Variants of a minibinder against a PTS EIIA type-2 domain

The site on this target, a PTS EIIA type-2 domain-containing protein from Actinomycetota, posed a problem of mixed chemistry. Nonpolar side chains shared the surface with arginines, histidines and an aspartate, and covering such groups strips away water that they would otherwise keep.

Target sequence: MPTGKIALTTAELVIVGLEADTKEHATRLLAERMVAAGRVTEIEGYLEDVRLREGQMNTGLPGGIGIPHARSAFVTHPTVAIGTSSRGVDFGAHDGPAHLIFLIGAPDGSDDAHLHILAALARKIVHEDFRQMLRDADSPKVIADIIKKEVTL

Starting design, a helical minibinder of 94 residues: MTVEEELEEVIKLTNAVLAIAKAKDDMAFHLLDGIFFSFMNVVRRVRREIARTGDVEEGERQIRELIKFMRDFTLDFLPILKGFIKEQEERARQ

Structure prediction before any mutation:
């Protein structure tokens, strides 16, 4: 039975200990995982869509969060790639760098999957203990399992 | 109500909750503000699609689903409103 639901995230979409000097570099590292997982078909096109969205409103949030995101013709399935960074990456939040980075992609089309993903994630990351649990996780699988369980559409 | 009237109502509700969150909970404010920004972008995209295709009925159906989504999400911040509203009522009586 190969046709199960495509998970929002998997361990291969997670980087623990992500190191990047810029938000563009961090976003590319996560997008490369999305390509490897078959979620992005044209990485440069997808990254341009993310860059254009970033230009509308910064995606850094207080509490050490970055949520770069875009709808894109180059995304095959709704996807979240996740990075943790002890040093953090500047995503423009007023209180400092992002230590949790959620790269979100949704296929281009008539639905609003990216909005639903953002909202489901927001309901969880508003809680400091949830953010800390993700930051304390020692492996990509732990993070992927938490997201699968707690971030539901 | 018309779709435009429903949209105006959810915008007013969300702005009211944003104002309270801004005073009380910085994280909640920025999360709601970010979702609201994305919501408005999707509504604008649906409107452009209506203009391109002429399919008003389908476009209005999509916008009403978006309105319900945005209202439900905004109301998830209602516990902050309950506490703040009680404080305002107490001050108004003095």
């Amino acid at each position: 039975m190969p046709t199960g639901k495509i998970a929002l995230t998997t361990a291969e979409l997670v980087i623990v200990g992500l190191e990047a000097d810029t938000k563009e570099h961090a976003t590319r590292l996560l997008a490369e995982r999305m390509v490897a997982a078959g979620r992005v078909t044209e990485i440069e096109g997808y990254l341009e869509d993310v860059r254009l969205r970033e230009g509308q409103m910064n995606t850094g949030l207080p509490g050490g969060i970055g949520i770069p995101h875009a709808r894109s013709a180059f995304v095959t399935h709704p996807t979240v790639a996740i990075g943790t960074s002890s040093r953090g990456v500047d995503f423009g939040a007023h209180d400092g760098p992002a230590h949790l980075i959620f790269l979100i992609g949704a296929p281009d089309g008539s639905d609003d999957a990216h909005l639903h993903i953002l909202a489901a994630l927001a309901r969880k990351i508003v809680h400091e203990d949830f953010r800390q649990m993700l930051r304390d996780a020692d492996s990509p699988k732990v993070i992927a399992d938490i997201i699968k369980k707690e971030v539901t559409l | 109500m018309t779709v435009e009237e429903e949209l105006e109502e959810v915008i007013k509700l969300t702005n009211a909750v944003l104002a309270i969150a801004k005073a009380k909970d910085d994280m909640a404010f920025h999360l709601l503000d970010g979702i609201f920004f994305s919501f408005m972008n999707v509504v604008r995209r649906v409107r452009r699609e209506i203009a391109r295709t002429g399919d008003v009925e389908e476009g209005e159906r999509q916008i009403r689903e978006l309105i319900k989504f945005m209202r439900d999400f905004t109301l998830d911040f209602l516990p902050i409103l309950k506490g703040f509203i009680k404080e305002q009522e107490e001050r108004a009586r003095q």

Binding was never measured, and every structure and outcome here came from prediction. Each variant was made from the running best and compared with it, and all changes were in the binder.

Variant 1 combined p.Met27Leu and p.Val42Ser in helix 2. Met27 lay against the target's Pro62, Ile125, Val126 and Arg131, while Val42 grazed its His114 and Leu115. The pair ranked higher and became the running best. Leu27 traded target Ile125 for Leu61 and Ile65, and Ser42 hydrogen-bonded to target Asp112. Either a better nonpolar fit or the new bond could have been responsible.

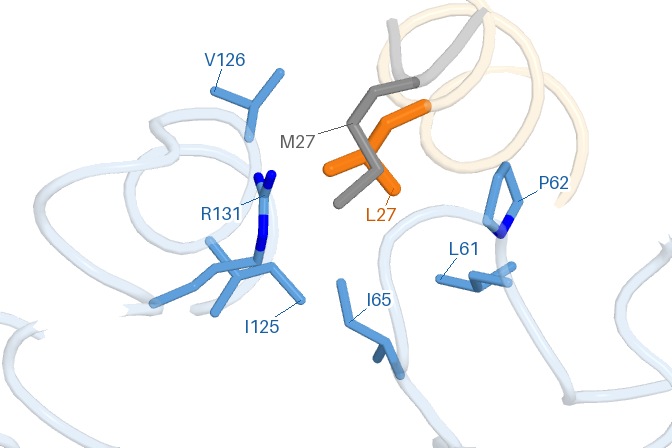
The p.Met27Leu change, with the old side chain gray, the new one orange, and target Leu61, Pro62, Ile65, Ile125, Val126 and Arg131 blue. In every panel, a dashed line is a polar contact in that particular model; some don't hold up in repeat predictions, and the text doesn't count them.

Variant 2 made p.Ser38Asp in helix 2, where the serine only brushed target Arg53, His69, Leu115 and Leu118. It was predicted to bind more tightly and was carried forward. Asp38 formed a salt bridge with Arg53 and rested against His69, hydrogen-bonding to it. A carboxylate probably suited these basic and hydrogen-donating partners better than a short, neutral hydroxyl did.

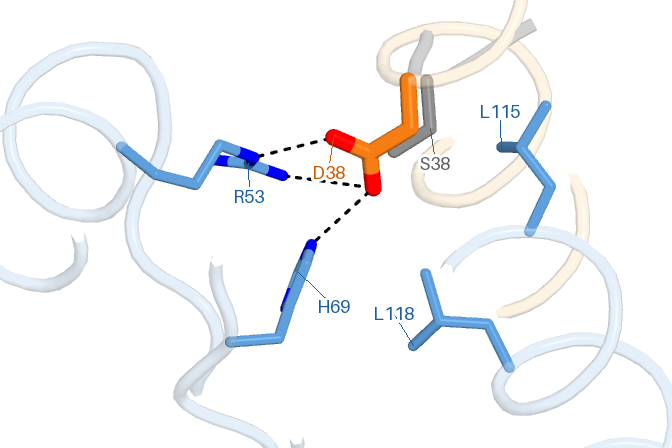
Close-up of p.Ser38Asp with target Arg53, His69, Leu115 and Leu118.

Variant 3 carried p.Ile35Asp, one helical turn away, where the isoleucine leaned on target Leu118. It came out behind in the prediction and was dropped. Asp35 still met Leu118, as binder Asp38 now did too. The likely cost was dehydrating a charge beside a leucine, with no partner to compensate.

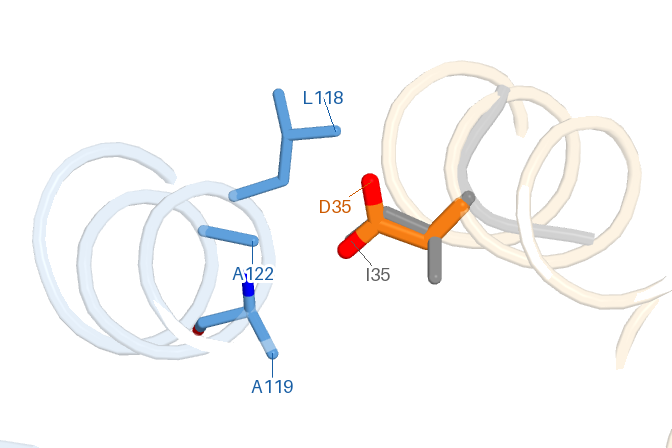
Close-up of p.Ile35Asp with target Leu118, Ala119 and Ala122.

Variant 4 introduced p.Asp25His at a loop position with no lasting hold on the target. It ranked level with the running best and was not kept. His25 skimmed target Val126, which binder Phe77 also reached, but these additions apparently counted for little.

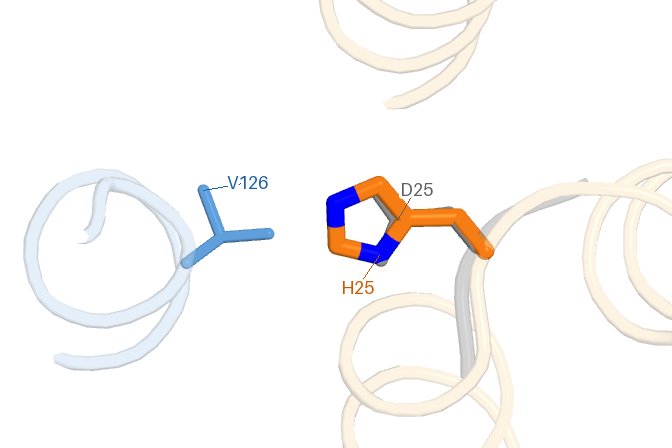
Close-up of p.Asp25His with target Val126.

Variant 5 made p.Leu31Phe in helix 2, where the leucine nestled among target Leu61, Ala122, Ile125 and Val126. The prediction hardly moved, and leucine stayed. The ring reached target Ile67 and gave up Val126, which binder Phe77 picked up. This nonpolar patch seemed to accept a larger residue without rewarding it.

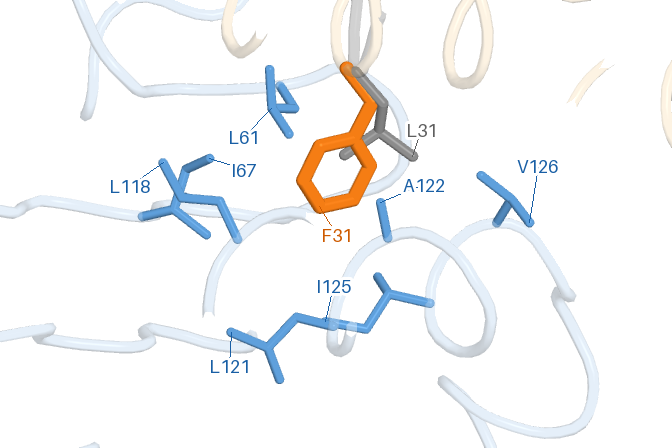
Close-up of p.Leu31Phe with target residues including Leu61, Ile67, Ala122, Ile125 and Val126.

In variant 6, p.Asn41Gln lengthened a helix 2 amide that hydrogen-bonded to target Gln56. The change was computed to be neutral and was set aside. Gln41 made only glancing contact with Gln56, suggesting that the original bond was worth little.

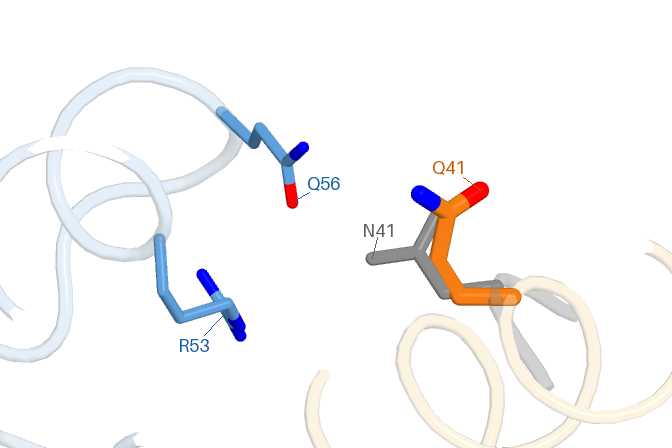
Close-up of p.Asn41Gln with target Arg53 and Gln56.

Variant 7 introduced p.Phe84Leu in helix 3, where the phenylalanine had no consistent target partner. It came out ahead in the prediction and became the running best. Leu84 and binder Phe77 settled against target Val126, and binder Ile80 against target Arg123. The smaller side chain may have let helix 3 seat more closely, although the Phe77 contact had appeared before without benefit.

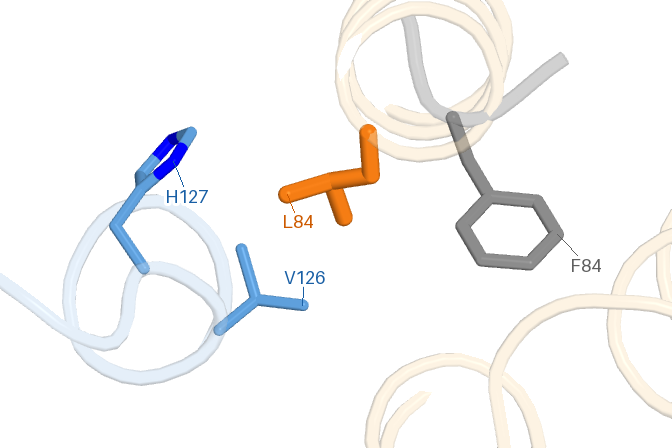
Close-up of p.Phe84Leu with target Val126 and His127.

Variant 8 paired p.Asp33Leu with p.Arg45Asp in helix 2. Asp33 grazed target Met57, while Arg45 formed a salt bridge with target Asp112 and lay against the similarly charged target Arg71. The pair ranked about even and was not kept. Leu33 had no stable target contact, Asp45 formed a salt bridge with Arg71, and binder Ser42 lost its bond to Asp112. Relief of the repulsion may have been offset by the losses at Asp112.

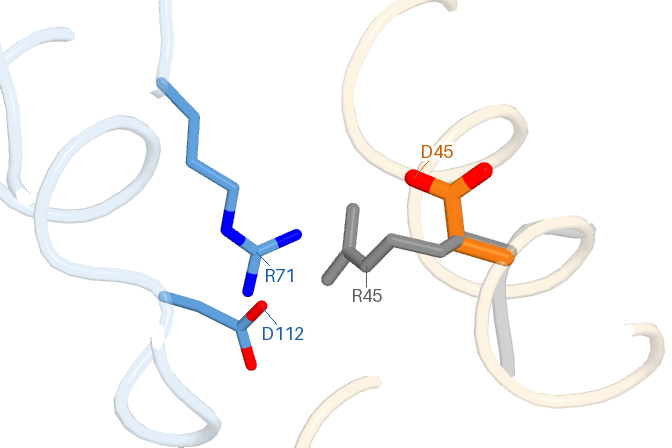
Close-up of p.Arg45Asp with target Arg71 and Asp112.

Variant 9 combined p.Ala16Ser in helix 1 with p.Leu78Tyr in helix 3, where neither original residue held on to the target. The ranking was essentially unchanged, and both changes were discarded. The replacements also stayed out of the interface, which probably explained the result.

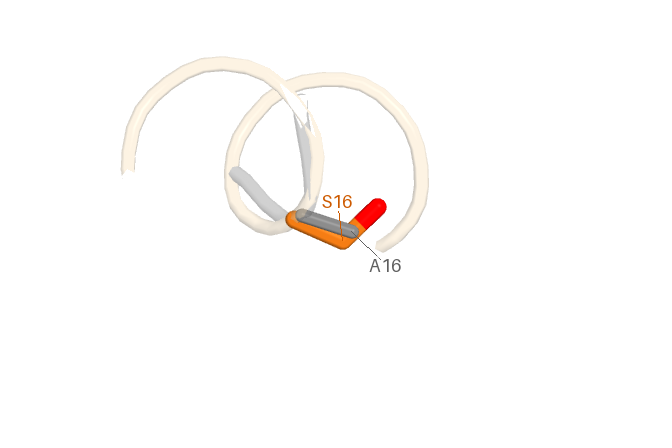
Close-up of p.Ala16Ser, with no target residue near enough to draw.

Variant 10 made p.Ala28Phe in helix 2, where the alanine just reached target Val126. It came out level and was not carried forward. Phe28 pressed against Val126 and binder Phe77 gained target Ala122 and Arg123, but binder Leu84 lost Val126. One way of covering the valine seemed to have replaced another.

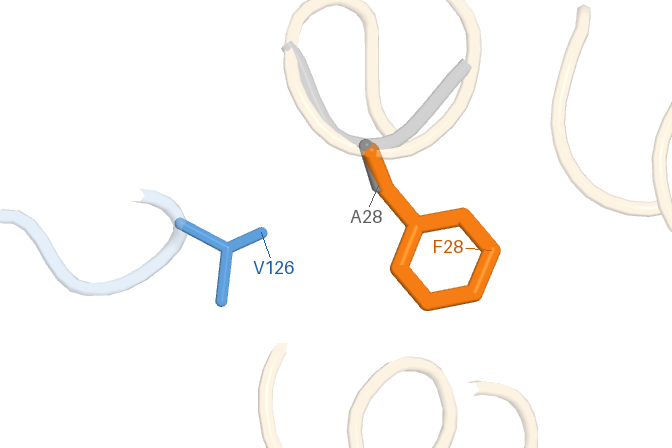
Close-up of p.Ala28Phe with target Val126.

In variant 11, p.Phe69Met replaced a helix 3 ring lying across target Leu115, His116 and Ala119. Predicted binding was similar, so phenylalanine remained. Met69 lost Ala119 but kept Leu115 and His116, suggesting that a flexible nonpolar chain could do much the same job.

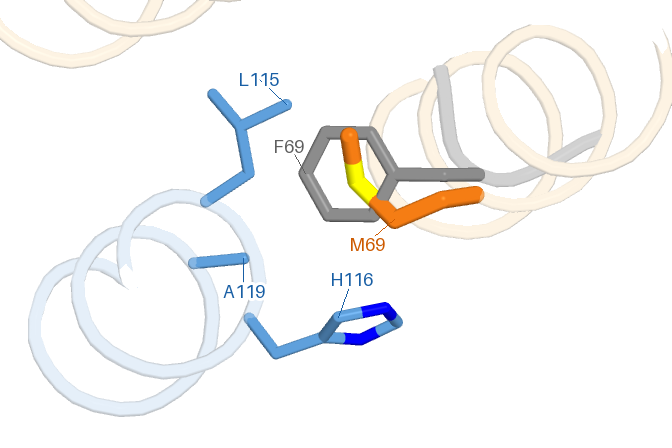
Close-up of p.Phe69Met with target Leu115, His116 and Ala119.

Variant 12 joined p.Ser42Val to p.Arg45Tyr in helix 2. Both old residues bonded to target Asp112, and Arg45 also adjoined target Arg71. The pair was computed to be neutral and was dropped. Val42 lightly touched target Arg71, Asp112, His114 and Leu115, and Tyr45 only skimmed Arg71. Either the bonds to Asp112 mattered little, or removing the repulsion between arginines balanced their loss.

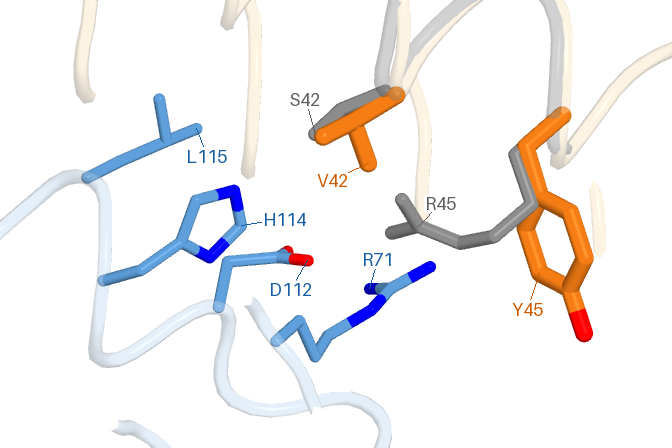
Close-up of p.Ser42Val and p.Arg45Tyr with target Arg71, Asp112, His114 and Leu115.

Variant 13 carried p.Gln62Lys in helix 3, where the glutamine brushed target Ser110. It ranked about the same and was set aside. Lys62 found no regular partner on the target, consistent with a peripheral position.

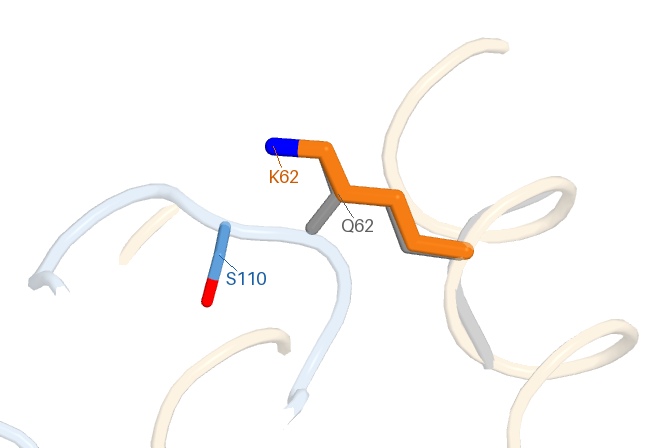
Close-up of p.Gln62Lys with target Ser110.

Variant 14 made p.Asp26Glu at the start of helix 2, where the aspartate rested on target Pro62 and hydrogen-bonded to target His94. The prediction showed no real difference, and aspartate stayed. Glu26 kept both interactions and lay more fully against His94, while binder Ile35 reached target Ala119. The longer acid apparently filled the same role.

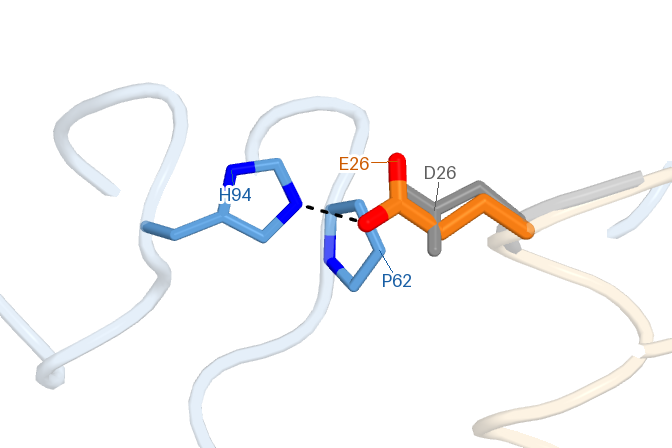
Close-up of p.Asp26Glu with target Pro62 and His94.

In variant 15, p.His30Tyr exchanged a helix 2 ring that sat against target Pro62. It came out even and was not kept. Tyr30 retained Pro62 and added target His94, an extra contact that did not register in the outcome.

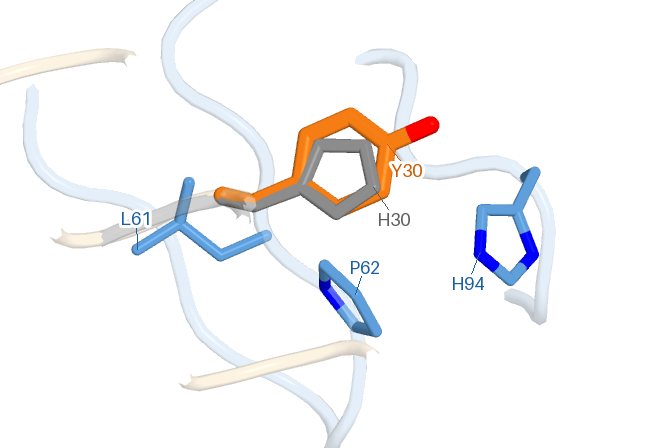
Close-up of p.His30Tyr with target Leu61, Pro62 and His94.

Variant 16 combined p.Leu31Pro in helix 2 with p.Phe69Leu in helix 3. Leu31 touched target Leu61, Ala122, Ile125 and Val126, and Phe69 touched target Leu115, His116 and Ala119. The variant ranked far lower and was discarded. Pro31 lost Ala122 and Ile125, and Leu69 lost Ala119. Binder Asp26 also slipped off target Pro62, and binder Leu27 off target Leu61 and Ile65, while the binder's His30 and Asp33 met the target's Leu61 and Met57, respectively. Proline lacks the backbone hydrogen that a helix needs, so distortion of helix 2 was the likeliest cause, especially as Met69 had shed Ala119 harmlessly. Neither change was tried alone, however.

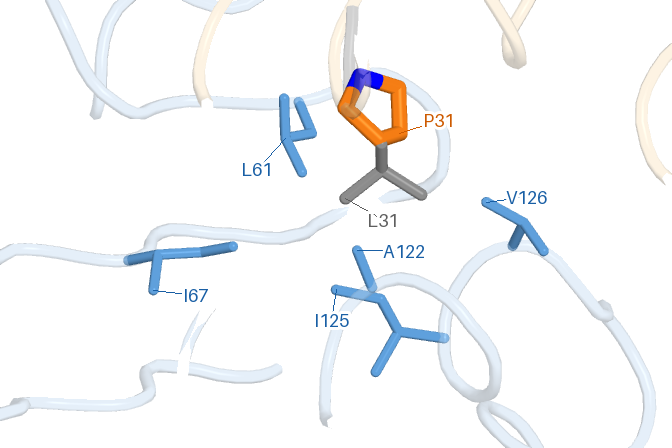
Close-up of p.Leu31Pro with target Leu61, Ile67, Ala122, Ile125 and Val126.

Variant 17 introduced p.Asp26Pro, replacing the aspartate that met target Pro62 and bonded to target His94. It was computed to be neutral and was not kept. Pro26 held Pro62 without the hydrogen bond, and binder Ile35 gained target Ala119. Proline was probably tolerated because the first turn of a helix does not need that backbone hydrogen.

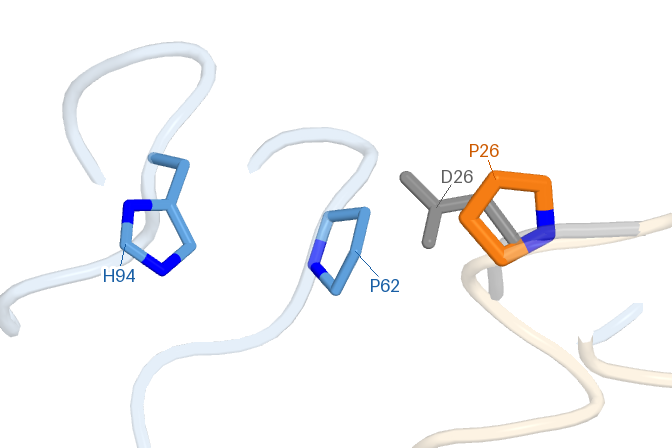
Close-up of p.Asp26Pro with target Pro62 and His94.

The best design overall was variant 7, carrying p.Met27Leu, p.Ser38Asp, p.Val42Ser and p.Phe84Leu. It ranked far higher than the start, and its interface was predicted with confidence.

Final sequence: MTVEEELEEVIKLTNAVLAIAKAKDDLAFHLLDGIFFDFMNSVRRVRREIARTGDVEEGERQIRELIKFMRDFTLDFLPILKGLIKEQEERARQ

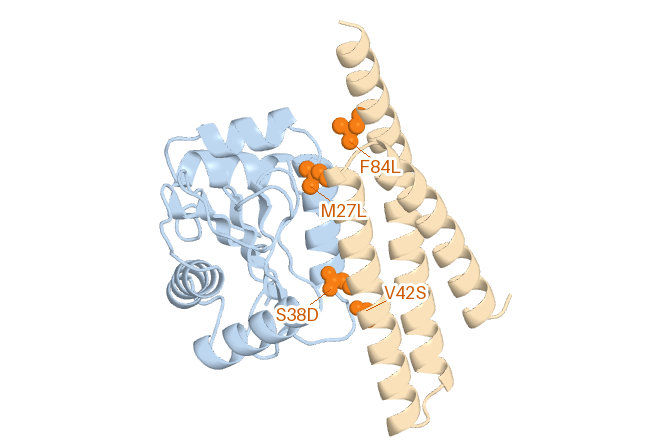
The final complex, with the target pale blue, the binder pale orange and side chains that differ from the start as orange spheres.

The predictions favored a binder with nonpolar side chains along helix 2: Leu27 and Leu31 over the target patch around Leu61 and Val126, and Ile35 against target Leu118. The clearest polar preference was for Asp38, facing target Arg53 and His69. On helix 3, leucine was favored over phenylalanine at position 84, beside target Val126, while phenylalanine or methionine served at position 69. The binder's Phe37, Leu66, Phe73, Phe77 and Ile80 added further cover, and its Asp76 paired with target Arg123, though none of these was varied.

Binder positions 26, 30, 41 and 45 tolerated the alternatives tried, and added bulk at 28 or 31 brought no predicted gain. The predictions argued against an acid at position 35 and, with less certainty about the cause, against proline within helix 2 at position 31.